Scientist: A phenylalanine sits in a loop of this target, with histidines nearby. The protein belongs to the endonuclease/exonuclease/phosphatase family and comes from Geodermatophilaceae, and the sequence may cover just one domain.

The target is: MALYTAKFPGSRSYEAEIDRAVDWIEAASGEGPVVLAGDFNSPITTTQKQYDQVARRLDNLGLVDVYRTARDLEHGEPPVEATYYHHRRRERGFHIDHIWLPADWADGAKVDVGDFDTWIAPGLSDHVPVTAHLDDSRFMATL

The starting binder, a nanobody, is: EVQLVESGGGLVQAGGSLRLSCVASGITLGNNILAWYRQPPGNERDWVATILGFQAAYADSVKGRFTVSRDNAKNTLYLQMNSLEPEDTATYYCWDDYHEIWGQGTLVTVSS

This is the structural model for those sequences.
Amino acid sequence: MALYTAKFPGSRSYEAEIDRAVDWIEAASGEGPVVLAGDFNSPITTTQKQYDQVARRLDNLGLVDVYRTARDLEHGEPPVEATYYHHRRRERGFHIDHIWLPADWADGAKVDVGDFDTWIAPGLSDHVPVTAHLDDSRFMATL
Amino acid sequence: EVQLVESGGGLVQAGGSLRLSCVASGITLGNNILAWYRQPPGNERDWVATILGFQAAYADSVKGRFTVSRDNAKNTLYLQMNSLEPEDTATYYCWDDYHEIWGQGTLVTVSS
């Protein structure tokens, strides 16, 4: 099993970095499974009227946003949890951190999103963690 | 010169609508974190809405009535204000979080 991941800067030039990462993944398709995760700081998943080109490209590669899969969210549905809180204010939440992985890995996966009171209110960060728990029976069966 | 200029304020009756614009010059707004604030007469400047890319967050007092949006081609931030109430009377300011600059403000007066 081969894994590929990419990380993005938290705030600047990330649109260009995301496009480069997706270009690279498209060119390398078929070299094994891919995971793309990080701070996308972009409207990749939000509405019918927004620019969603990146999400369509990743979907065409057989990747899914594991959070959206675990929450049973249809394309265009808003997320139900924030991953970033601007100025650490509870009311200023945005969902900008994503994990894209192979669709068959998302089957049975569980996703935890950290809460405001644990991560933001004490001042640890302005982001909460997003954790994907994969069904490891698939990996245990591989020899 | 870098500046933000708000427009679209004015006098409106309760229940009415206004659309505010904030045009940037000397900078590109891009996907910067942008916000609307308001300052009621004799009071502190209060947060109204923030937009990050195309995702938006709103103060509880304006949820469902106000909509923030951006048009990057016009380098402009908008605030659509519907179902206006007298308590919405304030000077409205736009804010660019990355450049840390304010606009000059546009006055909105809602009469009963």

How does it meet that phenylalanine?

Colleague: Every structure and outcome here is computed, with no measured affinity behind it. Numbering runs sequentially along each chain, without an antibody scheme. The phenylalanine is the target's Phe94, and the binder's CDR2 loop gathers around it with Thr50, Leu52, Gln55 and Ala57. The binder's Ile33 in CDR1 and Asp97 in CDR3 meet the target's His86, while its framework Trp47 rests against the target's Glu91 and Arg92.

Scientist: Take that design as the template, meaning the best so far. What happens with the binder mutations T50W and D97S?

Colleague: The variant ranks lower and has no reliable docked position. In the template, Thr50 lies against the target's Phe94, and Asp97 hydrogen-bonds to the target's His86 and His87. Tryptophan may crowd the phenylalanine, and serine may fall short of the histidines, but this pairing cannot separate those effects.

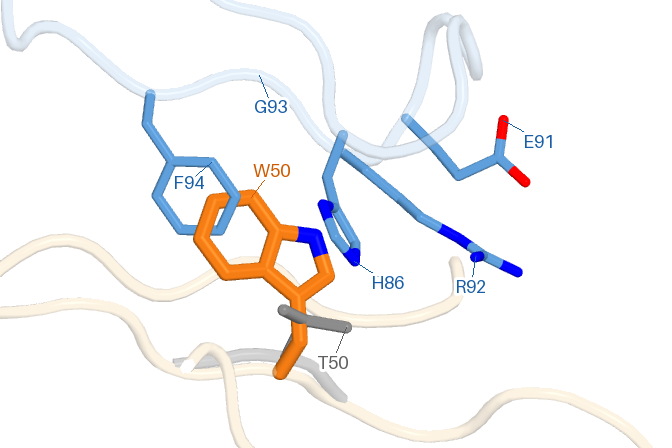
T50W is overlaid on the earlier pose near the target's His86, Arg92 and Phe94, with the old side chain gray, the new one orange and target residues blue. In every panel, a dashed line is a polar contact in that particular model; only those that persist from model to model count as bonds in the text.

Scientist: What about F54V, in CDR2?

Colleague: It is predicted to bind worse. The binder's Phe54 only grazes the target's Pro43, yet with valine the binder's placement becomes uncertain. So light a contact hardly explains the drop. Perhaps a small, branched side chain suits the loop less well than a broad ring.

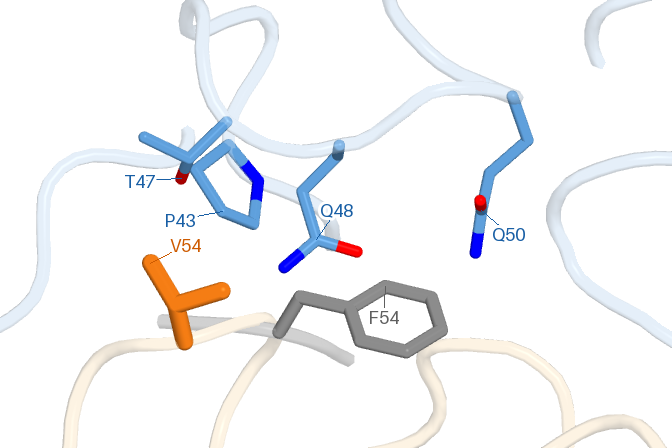
F54V is shown with the target's Pro43, Thr47, Gln48 and Gln50.

Scientist: And L29F, in CDR1?

Colleague: That ranks higher and becomes the template. Neither leucine nor phenylalanine here keeps a consistent contact with the target, so direct contacts don't explain the gain. The larger hydrophobic side chain might help settle CDR1 against the rest of the nanobody.

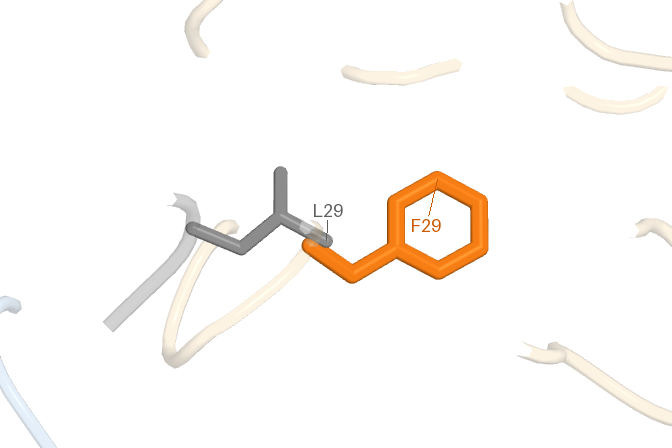
L29F is shown with no target residue near enough to draw.

Scientist: With Phe29 in place, how do A57P and D97E fare?

Colleague: They rank far lower. The binder's Ala57 sits against the target's Arg92 and Phe94, and its Asp97 hydrogen-bonds to the target's His86. The variant has no dependable pose. Proline restricts the backbone, while glutamate keeps the negative charge but carries it farther out. Either could upset the fit.

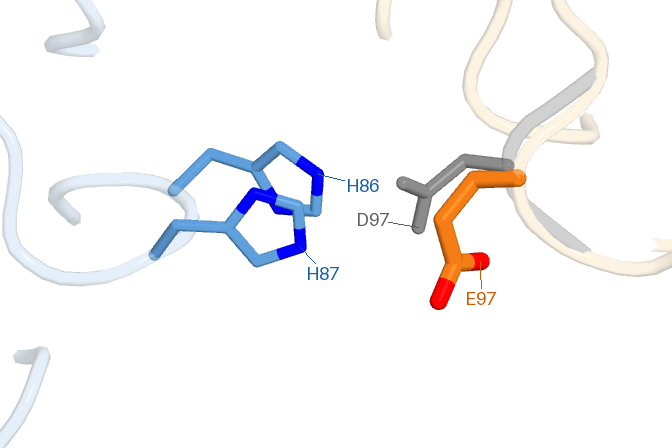
D97E is overlaid on the earlier pose beside the target's His86 and His87.

Scientist: What do Y58D and D97R do?

Colleague: Predicted binding is much worse, and the docking is unresolved. Tyr58 in CDR2 brushes the target's Glu91, so aspartate there could bring like charges together. Arginine at 97 replaces the short hydrogen-bond acceptor facing the target's His86 with a long, positive donor. Both are plausible causes.

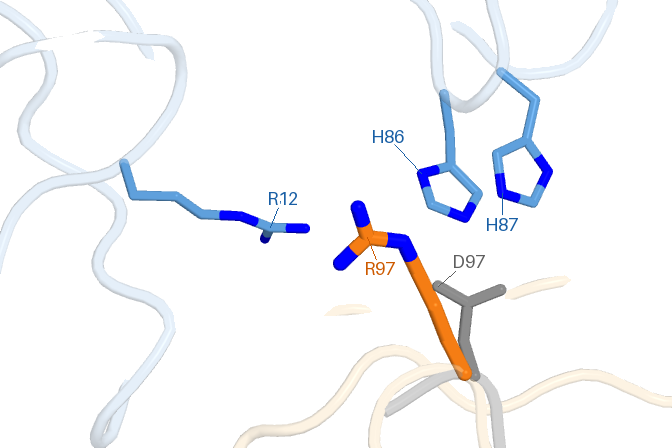
D97R is overlaid on the earlier pose with the target's Arg12, His86 and His87.

Scientist: How does F54L compare with the template?

Colleague: It ranks lower. In this template the binder's Phe54 lies against the target's Thr47 and Gln48, where a loop runs into a helix. Leucine leaves no trustworthy pose. Since valine also ranks lower, I infer that hydrophobicity alone is insufficient and the ring's size or flat face matters.

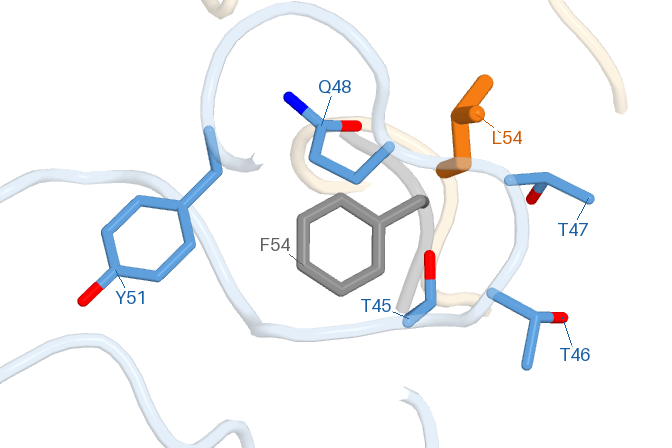
F54L is shown with the target's Thr46, Thr47, Gln48 and Tyr51.

Scientist: Suppose CDR2 takes G53N and A57F.

Colleague: That variant falls far down the ranking. The binder's Gly53 just reaches the target's Thr46, and its Ala57 fits against the target's Arg92 and Phe94. Both mutations add bulk where the template has very little, and the binder no longer docks convincingly. Crowding is possible at either position.

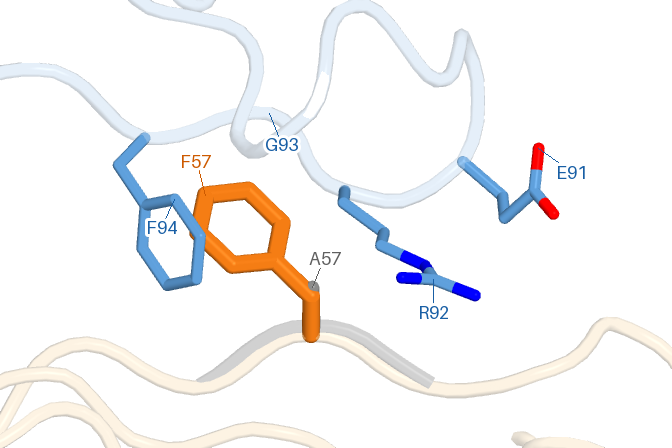
A57F is overlaid on the earlier pose near the target's Glu91, Arg92 and Phe94.

Scientist: And L52E with G53Y?

Colleague: The pair is predicted to bind far worse, with no clear placement on the target. The binder's Leu52 nestles against the target's Tyr84 and Phe94, aromatic surfaces that suit a nonpolar partner. Glutamate would put a charge there, and tyrosine adds a large ring where Gly53 skims the target's Thr46. Their separate costs are unknown.

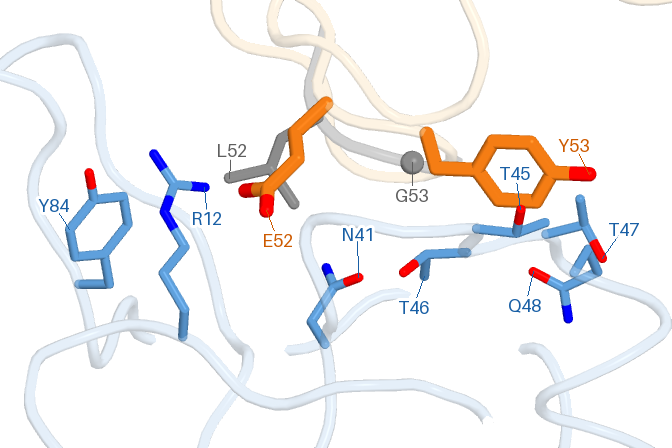
L52E and G53Y are overlaid on the earlier pose near the target's Asn41, Thr46 and Tyr84.

Scientist: What comes of A56P and Y58F?

Colleague: They rank much lower, and the pose is uncertain. The binder's Ala56 makes only glancing contact with the target's Phe94, as its Tyr58 does with the target's Glu91. Proline removes a backbone NH and could distort CDR2, while phenylalanine lacks the tyrosine hydroxyl. These faint contacts don't reveal which matters.

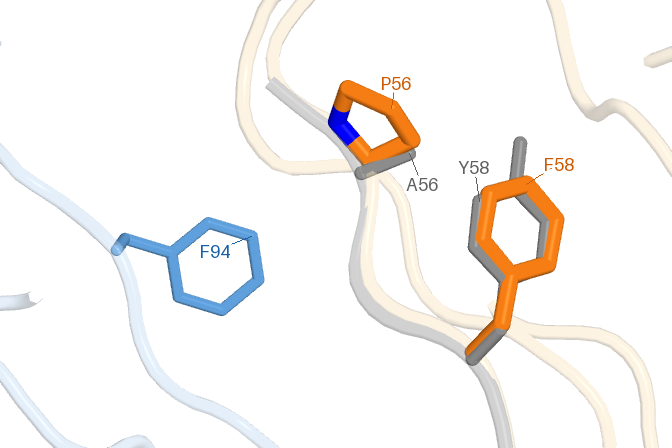
A56P and Y58F are overlaid on the earlier pose beside the target's Phe94.

Scientist: What does G53T do by itself?

Colleague: It also ranks far lower. The light touch of Gly53 on the target's Thr46 gives way to an unreliable pose, and here a single mutation is responsible. Glycine may allow a backbone turn, or a close approach to the target, that threonine cannot.

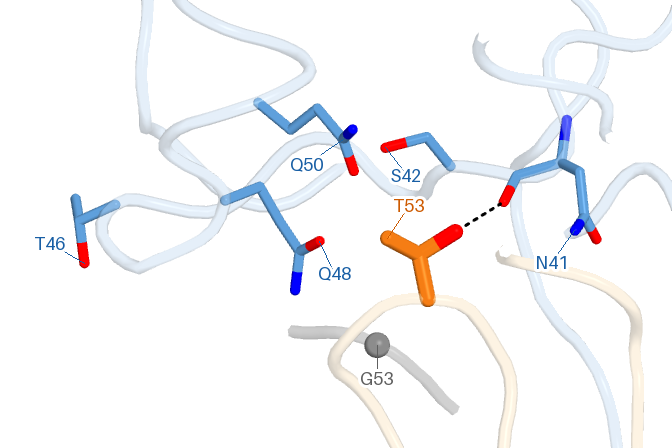
G53T is shown with the target's Asn41, Ser42, Thr46 and Gln48.

Scientist: And D97Q by itself?

Colleague: It is predicted to bind much worse. Asp97 hydrogen-bonds to the target's His86, whereas the glutamine variant finds no settled position. Glutamine can form hydrogen bonds, but it is longer and neutral. That suggests the histidine is best served by aspartate's reach, its charge, or both.

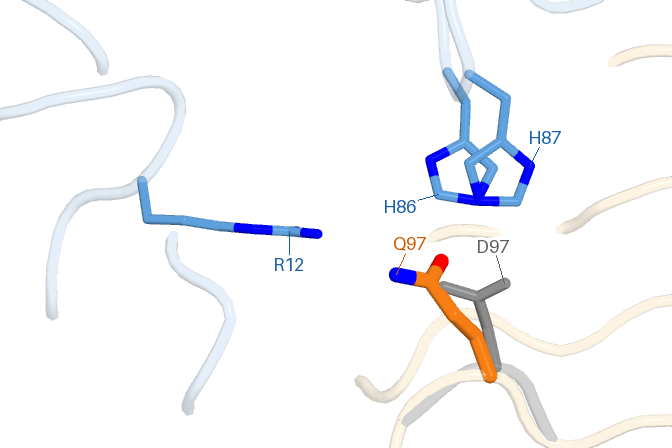
D97Q is overlaid on the earlier pose with the target's Arg12, His86 and His87.

Scientist: How about A56S in CDR2 with Y98K in CDR3?

Colleague: This variant ranks far higher and becomes the template, keeping Phe29. Ser56 grazes the target's Phe94 just as alanine does, and neither Tyr98 nor Lys98 holds a lasting target contact. The gains appear elsewhere. The binder's Asn31 now rests on the target's Ser42, and its Phe54 both meets the target's Tyr51 and forms a backbone-to-backbone hydrogen bond with the target's Thr46. The more polar side chains may help the loops seat indirectly, but neither mutation can take the credit alone.

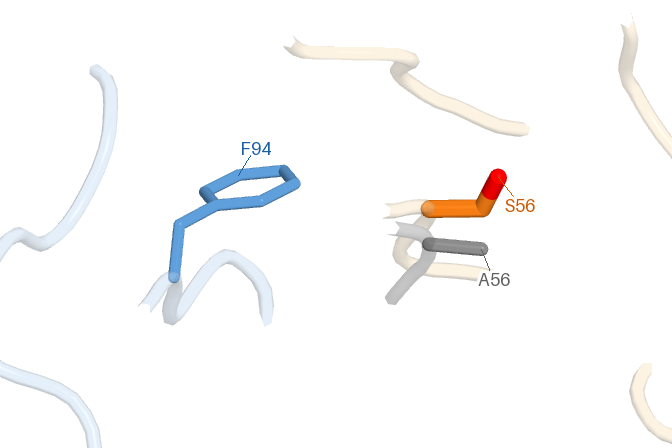
A56S is shown beside the target's Phe94.

Scientist: On that template, what do G53L and D97Y give?

Colleague: A far lower rank, and no credible pose. Here the binder's Asp97 lies against the target's His86 and hydrogen-bonds to both it and His87. Tyrosine puts a bulky, neutral ring in that spot, while leucine enlarges position 53 beside the target's Thr46. Each position has already proved sensitive alone, so both may contribute.

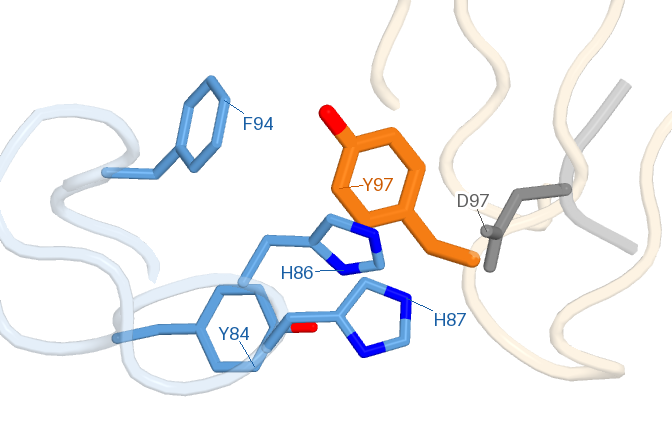
D97Y is shown with the target's Tyr84, His86, His87 and Phe94.

Scientist: What about D97S without another mutation?

Colleague: Predicted binding is far worse. In place of aspartate's hydrogen bonds to the target's His86 and His87, the docking becomes doubtful. Serine is small, so excess bulk cannot be the whole story at 97. A carboxylate at the right distance is the likeliest requirement, which fits the glutamate, arginine, glutamine and tyrosine variants too.

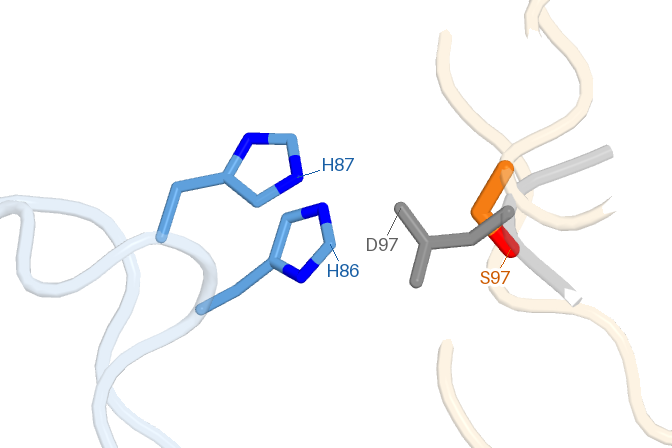
D97S is shown beside the target's His86 and His87.

Scientist: And G53A?

Colleague: It ranks far below the template. Gly53 skims the target's Thr46, and Ala53 lightly touches that residue plus the target's Asn41 and Thr45. However, the binder's neighboring Phe54 loses its backbone hydrogen bond to the target's Thr46. Even a methyl group seems enough to shift the loop, consistent with the poor showing of every larger residue tried there.

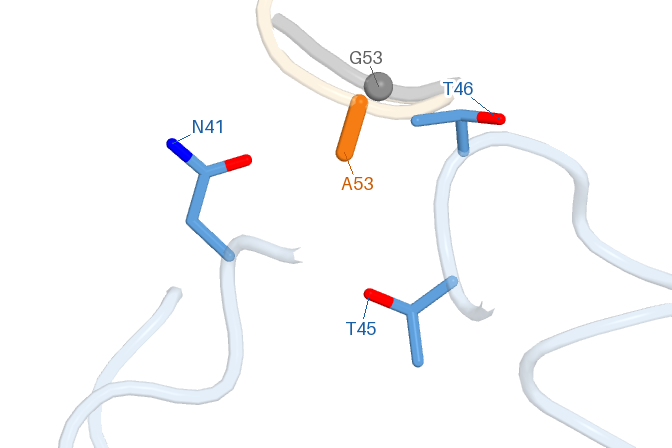
G53A is shown with the target's Asn41, Thr45 and Thr46.

Scientist: Which design is best overall?

Colleague: The template carrying L29F, A56S and Y98K. It ranks far higher than the start, and its interface is predicted with confidence.

Its sequence is: EVQLVESGGGLVQAGGSLRLSCVASGITFGNNILAWYRQPPGNERDWVATILGFQSAYADSVKGRFTVSRDNAKNTLYLQMNSLEPEDTATYYCWDDKHEIWGQGTLVTVSS

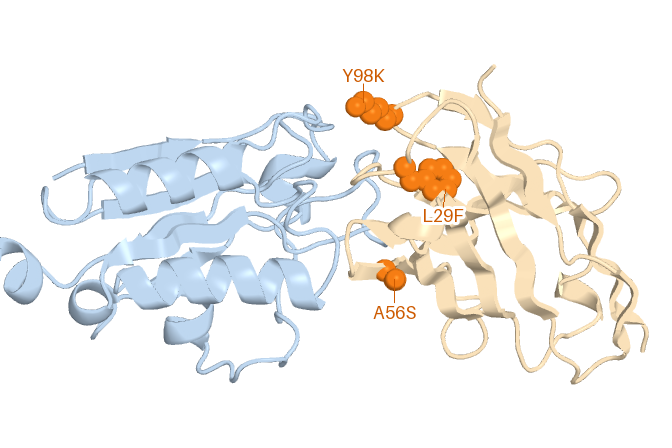
The final complex has the target in pale blue, the binder in pale orange and the side chains that differ from the start as orange spheres.

Scientist: So what does this target want from a binder?

Colleague: The predictions favor a close-fitting CDR2 around the target's Phe94, with compact Thr50 and Ala57 beside nonpolar Leu52, which also reaches the target's Tyr84 and Ile96. Those binder positions change only in paired mutations, so their individual preferences remain tentative. The binder's Gln55 adds a hydrogen bond to the backbone of the target's His95. Around this center, the binder's Trp47 covers the target's Glu91 and Arg92, and its Ile33 meets the target's Tyr84 and His86. Its Asn31 rests on the target's Ser42 and Pro43, and its Arg70 on the target's Thr46.

The clearest preferences in the binder are aspartate at 97 for the target's His86 and His87, glycine at 53, and phenylalanine at 54 against the target's Thr47, Gln48 and Tyr51, with its backbone bonded to the target's Thr46. The predictions disfavor replacing Asp97, adding a side chain at 53 or making 54 aliphatic. Less certainly, they disfavor proline at 56 or 57, bulk at 50 or 57, and negative charge at 52 or 58. They favor keeping the main contacts intact and tuning positions with little or no target contact, as with Phe29 and the pairing of Ser56 with Lys98.